The nanobody in these problems covers a surface made of helix faces, short strands and a connecting loop on its target, a polynucleotide kinase PNKP phosphatase domain-containing protein (the sequence may be just one domain). All structures and binding effects described here are computed, not measured.

The target: MDQATQAYIFCDLDGCLALNDHRGHLVPTGEARNDSEAWREYVMACRFDVLNYTIDSLIRGLAGAGYFIQIGTGRMEYARGVTAEWLLRHSVPFGNVMHRADDDYRPNALVKEAMLDTCIAQFGALPSMAIEDDPDTIAMYHRRGVNVLSVATRSSCLTI

The starting nanobody: QVQLQESGGGLEQAGDSLRLSCAASGLTSSNYFDGWFRQAPGKEREFVAYISWNGNNIYYTNSVKGRFTISRDNAKNTVYLQMNSLKPEDTAVYYCARLVLSDGSTDGVDPLYWGQGTQVTVSS

Numbering runs sequentially along each chain and follows no antibody scheme. Every change is in the nanobody, and each mutant is compared with the parent, the best design so far, initially the starting sequence.

What does L99→W/D110→H in CDR3 do? The mutant is predicted to bind far worse and has no reliable pose. The parent's L99 rests on the target's A84 and F94, while D110 forms a salt bridge with target R80 and pairs backbones with V97. Tryptophan may crowd the first site, and histidine removes the negative charge at the second.

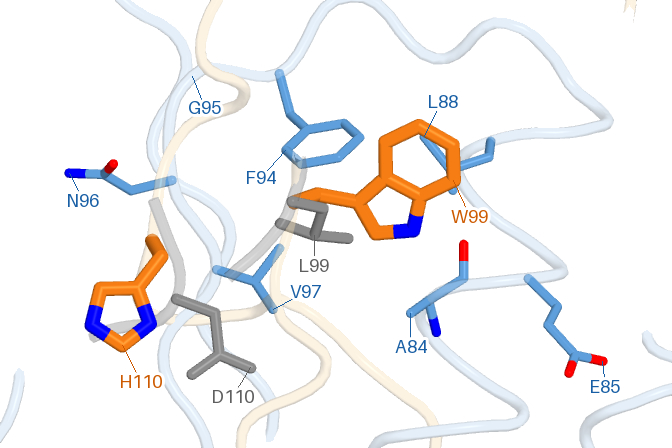
L99→W/D110→H near target A84, F94 and V97, with old side chains gray, new ones orange and target residues blue. Dashes in these pictures mark polar contacts in a single prediction; the discussion ignores those that don't recur across predictions.

How does G108→D/V109→I fare? Predicted affinity is much lower, and the model cannot place the mutant with confidence. The parent's G108 only grazes target R80 and the V97–H99 strand, and V109 lies against target N96 and M98. Both changes add bulk beside that strand, where room may be short.

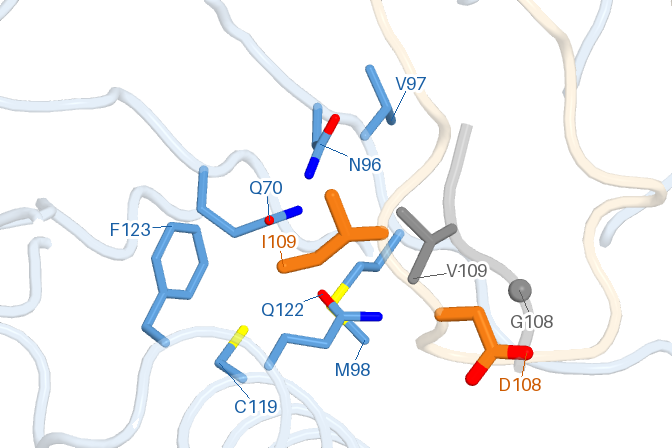
G108→D/V109→I with target N96, V97 and M98.

What if F33→R/Y50→E puts charges in CDR1 and CDR2? Predicted binding is greatly reduced. The parent's two rings cover the target helix at E85 and L88, with Y50 hydrogen bonding to E85. The mutant shifts: R33 and E50 form salt bridges with target D117 and R106 respectively, and the nanobody's L101 leaves target R80. The new ion pairs apparently cannot replace the aromatic packing.

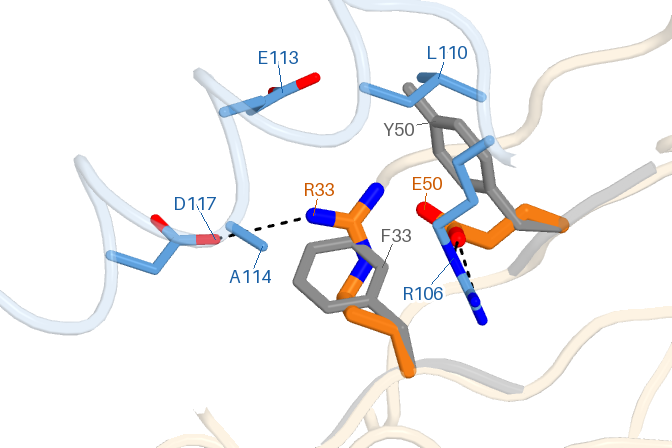
F33→R/Y50→E with target R106 and D117.

What follows from D107→H/D110→L? By the model, this mutant is far less likely to bind, and its position is uncertain. The parent's D107 only brushes target M98 and T118. Leucine at 110 is roughly the size of aspartate but cannot form a salt bridge with target R80, a plausible cause that cannot be separated from the other change.

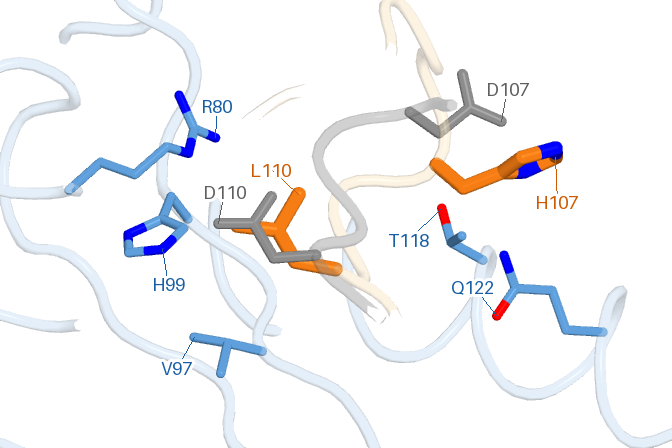
D107→H/D110→L near target R80, V97 and T118.

How does Y59→F/L101→A compare? Predicted affinity falls sharply, with no dependable pose. In the parent, CDR2's Y59 leans on target R89 and CDR3's L101 on target R80. Phenylalanine keeps the ring and drops only a hydroxyl, whereas alanine gives up most of the carbon available to pack against arginine. The latter looks costlier, though neither is tested alone.

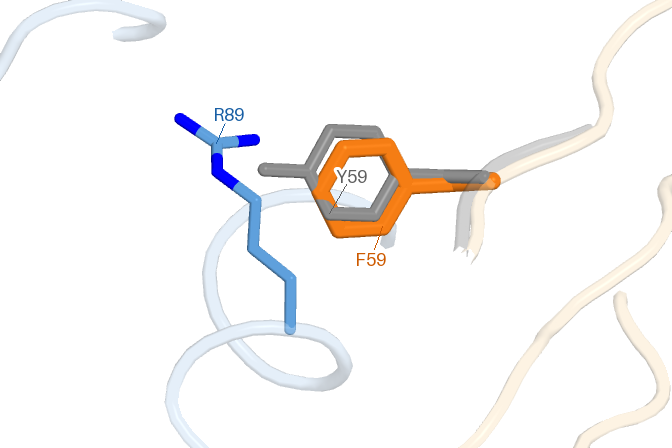
Y59→F beside target R89.

What is the effect of L99→I/T106→P? The mutant is predicted to bind much worse, and no clear arrangement emerges. Isoleucine branches closer to the backbone than leucine and may fit differently against target A84 and F94. The parent's T106 has no lasting target contact, but proline could restrict the shape of CDR3.

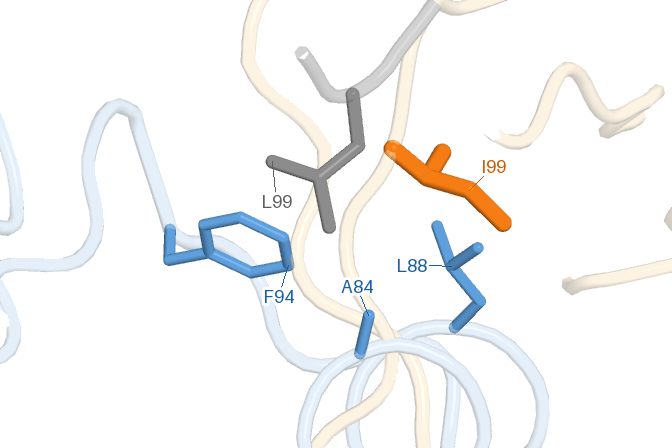
L99→I with target A84, L88 and F94.

Where does S102→L/L112→P lead? Predicted binding drops steeply, and the complex is not confidently modelled. The parent's S102 hydrogen bonds through its backbone to target R80, while L112 sits on target F94 and makes a backbone hydrogen bond with G95. Proline lacks an amide hydrogen and constrains the chain, so it may disrupt that pairing; leucine at 102 may also crowd the loop.

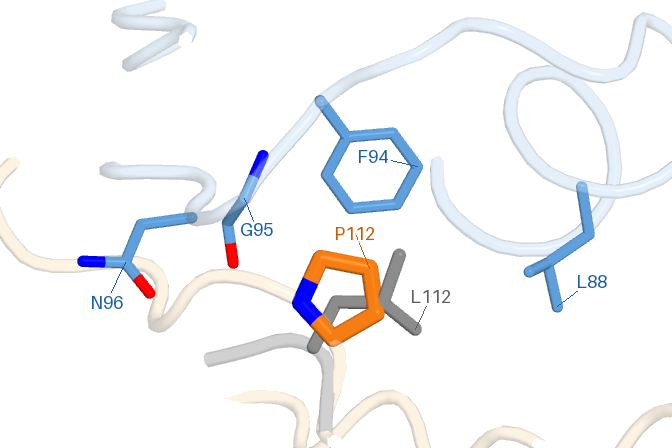
L112→P near target F94 and G95.

What happens with Y50→H/L99→V? Predicted affinity is far lower. The nanobody adopts a different pose, in which H50 touches target F94 and hydrogen bonds to its backbone, in place of tyrosine's contacts with E85 and L88. V99 merely grazes target S91, where leucine met A84 and F94. The shorter side chains may be unable to hold the original site.

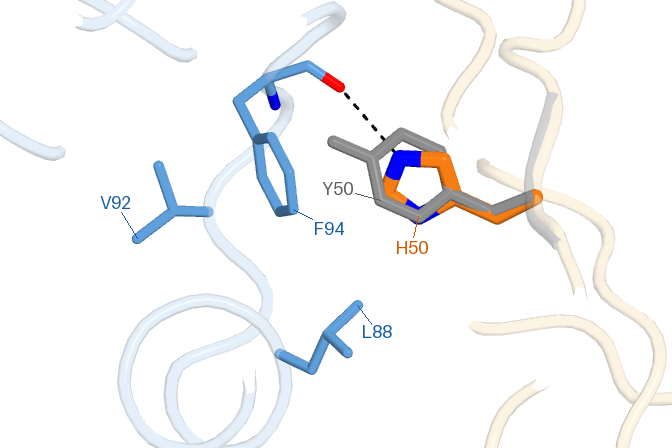
Y50→H with target L88, V92 and F94.

What comes of S102→G/P111→K? This mutant is predicted to bind better and becomes the parent. Position 102 gives up its backbone hydrogen bond to target R80, and the nanobody's G108 gains one. K111, like the proline before it, hardly touches target G95 and N96. Both changes allow the backbone more freedom, so CDR3 may settle more comfortably around R80, but neither can be credited alone.

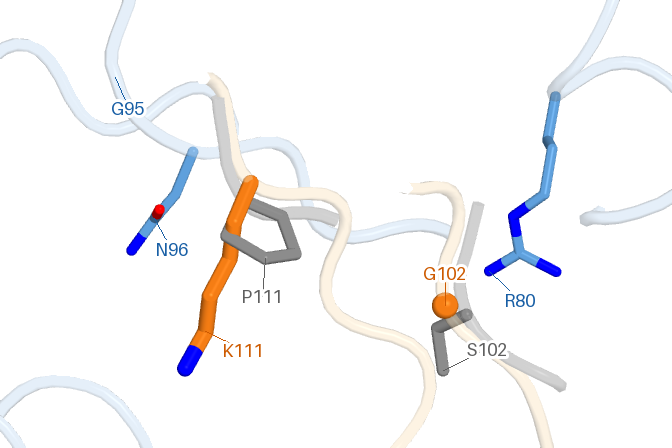
S102→G/P111→K with target R80, G95 and N96.

How does Y59→K/L99→G do against this parent? It is much less likely to bind, by the model, which finds no trustworthy pose. The parent's L99 now contacts target L88 as well as A84 and F94, and glycine leaves no side chain for that hydrophobic patch. Lysine at 59 replaces the ring on target R89 with a charge that could repel it.

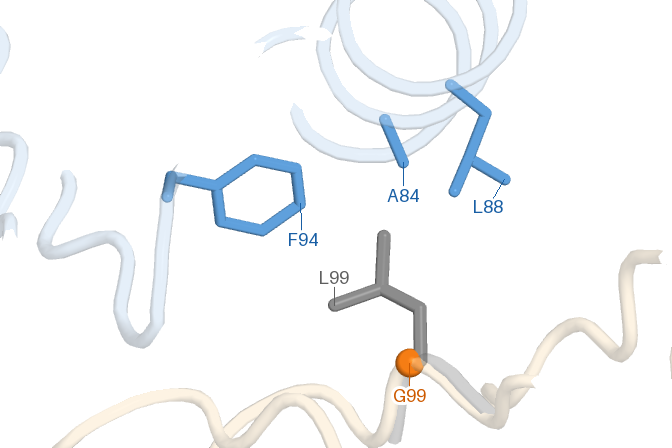
L99→G with target A84, L88 and F94.

What about D110→N/K111→R? Predicted binding is severely reduced, with no settled placement. The parent's D110 hydrogen bonds to target H99 in addition to engaging R80 and V97. Asparagine keeps its shape but loses the charge, while arginine keeps the charge of a lysine that scarcely meets the target. This points to the lost salt bridge without proving it responsible.

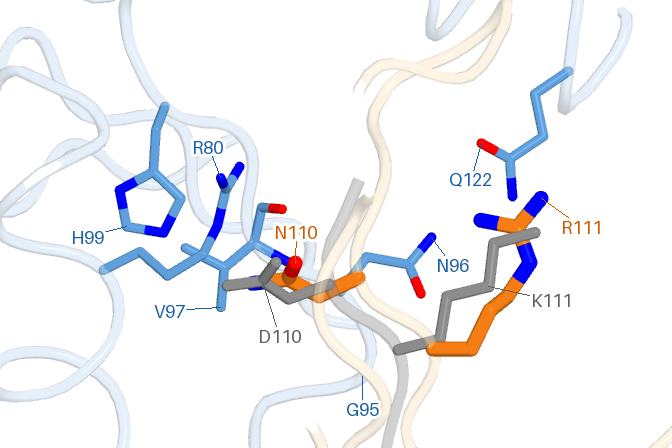
D110→N/K111→R near target R80, N96 and H99.

What does Y50→R/L101→Y bring? Predicted affinity is much lower, and the pose is unreliable. Arginine could in principle pair with target E85, but it removes the ring that packs against E85 and L88. Tyrosine at 101 may be too large for leucine's place beside target R80.

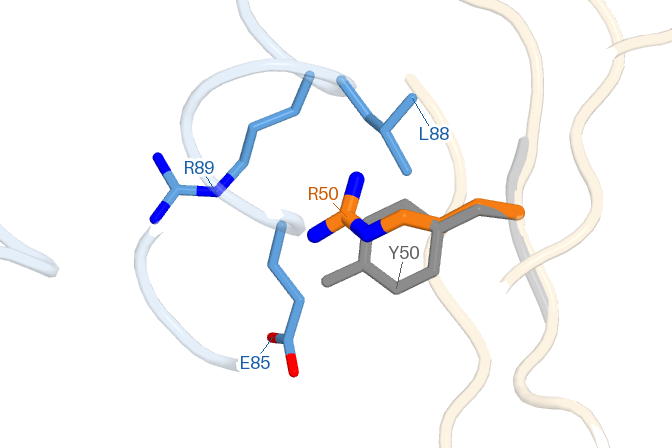
Y50→R with target E85, L88 and R89.

How does G102→D/D110→Q turn out? The mutant is predicted to bind far worse and cannot be positioned with confidence. Glutamine is longer than aspartate and neutral, so it cannot keep the salt bridge to target R80. An acid at 102, where the parent's glycine just brushes R80, does not rescue the mutant and may itself hinder the loop.

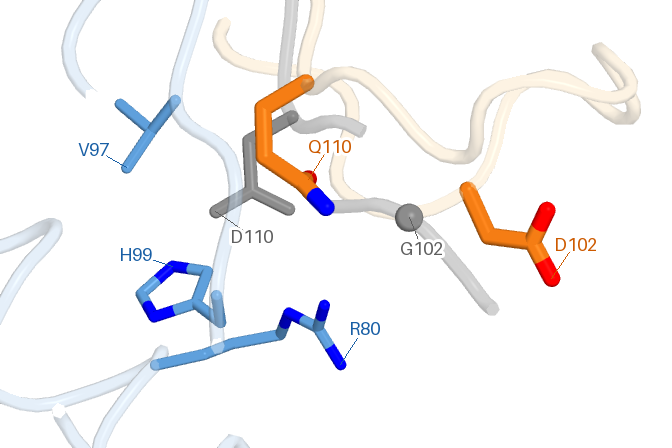
G102→D/D110→Q near target R80, V97 and H99.

What results from F33→K/G102→W? The model rates binding as far less likely and offers no convincing pose. Lysine might complement target E85, but it lacks the flat face that F33 lays across A84, E85 and L88. Tryptophan also puts great bulk at a CDR3 position that had no side chain.

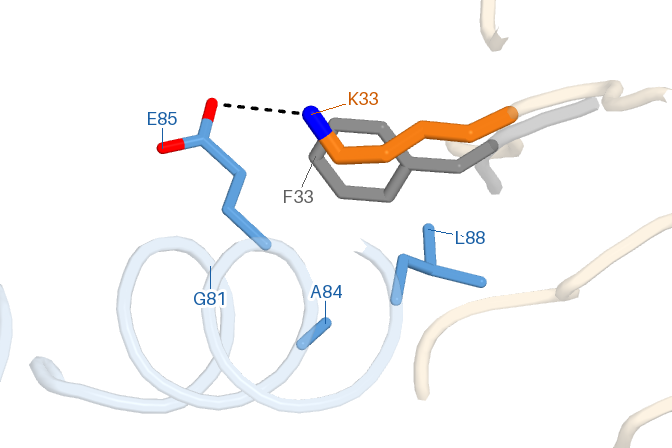
F33→K with target A84, E85 and L88.

What does F33→L/V109→S do? Predicted binding is reduced, though less drastically. L33 still contacts target A84, E85 and L88. S109 stays against target M98 and trades valine's packing on N96 for a hydrogen bond. The same partners are reached, but the smaller side chains probably cover them less fully.

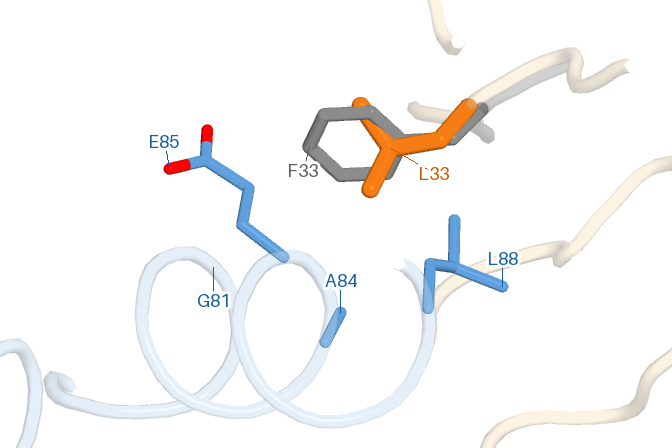
F33→L with target A84, E85 and L88.

How does F33→Y/G104→S fare? Predicted affinity is higher, and both changes are kept. Y33 preserves the ring's packing on target A84, E85 and L88 and adds a hydrogen bond to E85, which the nanobody's Y50 also engages. Position 104 has no steady target contact before or after. The added hydroxyl at 33 is the likelier explanation, although serine could help by shaping CDR3.

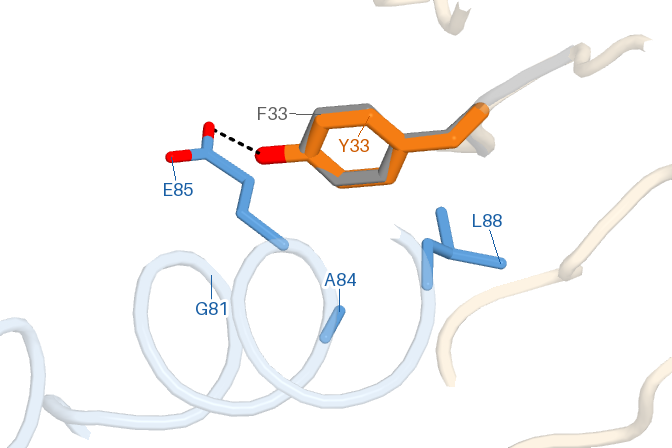
F33→Y with target A84, E85 and L88.

The best design overall carries F33→Y/S102→G/G104→S/P111→K. It is predicted to bind far better than the starting nanobody, with a confidently modelled interface.

Its sequence: QVQLQESGGGLEQAGDSLRLSCAASGLTSSNYYDGWFRQAPGKEREFVAYISWNGNNIYYTNSVKGRFTISRDNAKNTVYLQMNSLKPEDTAVYYCARLVLGDSSTDGVDKLYWGQGTQVTVSS

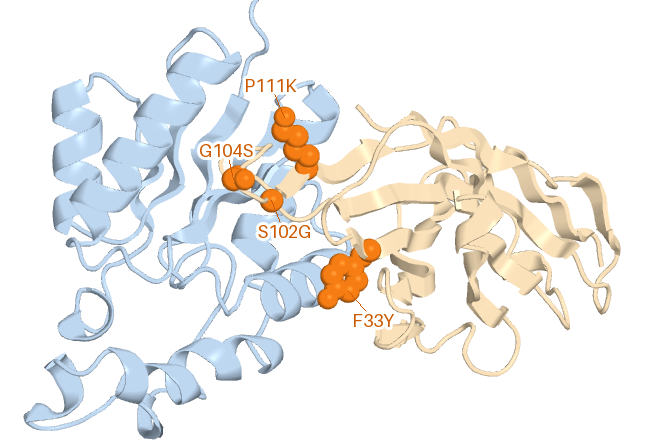
The final complex, with the target pale blue, the nanobody pale orange and the side chains that differ from the start as orange spheres.

On the target helix at A84, E85 and L88, the predictions favor tyrosines at nanobody positions 33 and 50, whose rings pack while their hydroxyls can reach E85. They favor leucine at 99, against target A84, L88 and F94, and tyrosine at 59, against target R89. The framework adds contacts that no mutant tests: F37 on target L88, F47 on L88 and R89 with a backbone hydrogen bond to S91, and E44 on R60.

Around target R80, the predictions favor aspartate at 110 for the salt bridge, leucine at 101 for packing, and glycines at 102 and 108, the latter bonding to R80 through its backbone. Nearby, the nanobody's V109 and L112 supply hydrophobic contact, while the backbones of D110 and L112 pair with target V97 and G95.

Because every mutant carries two changes, these single-position preferences are inferences. With that caution, the predictions argue against removing the charge at 110, replacing the rings at 33, 50 or 59 with charged side chains, altering the size or branching at 99, resizing 101, adding bulk at 102 or 108, and placing proline at 112.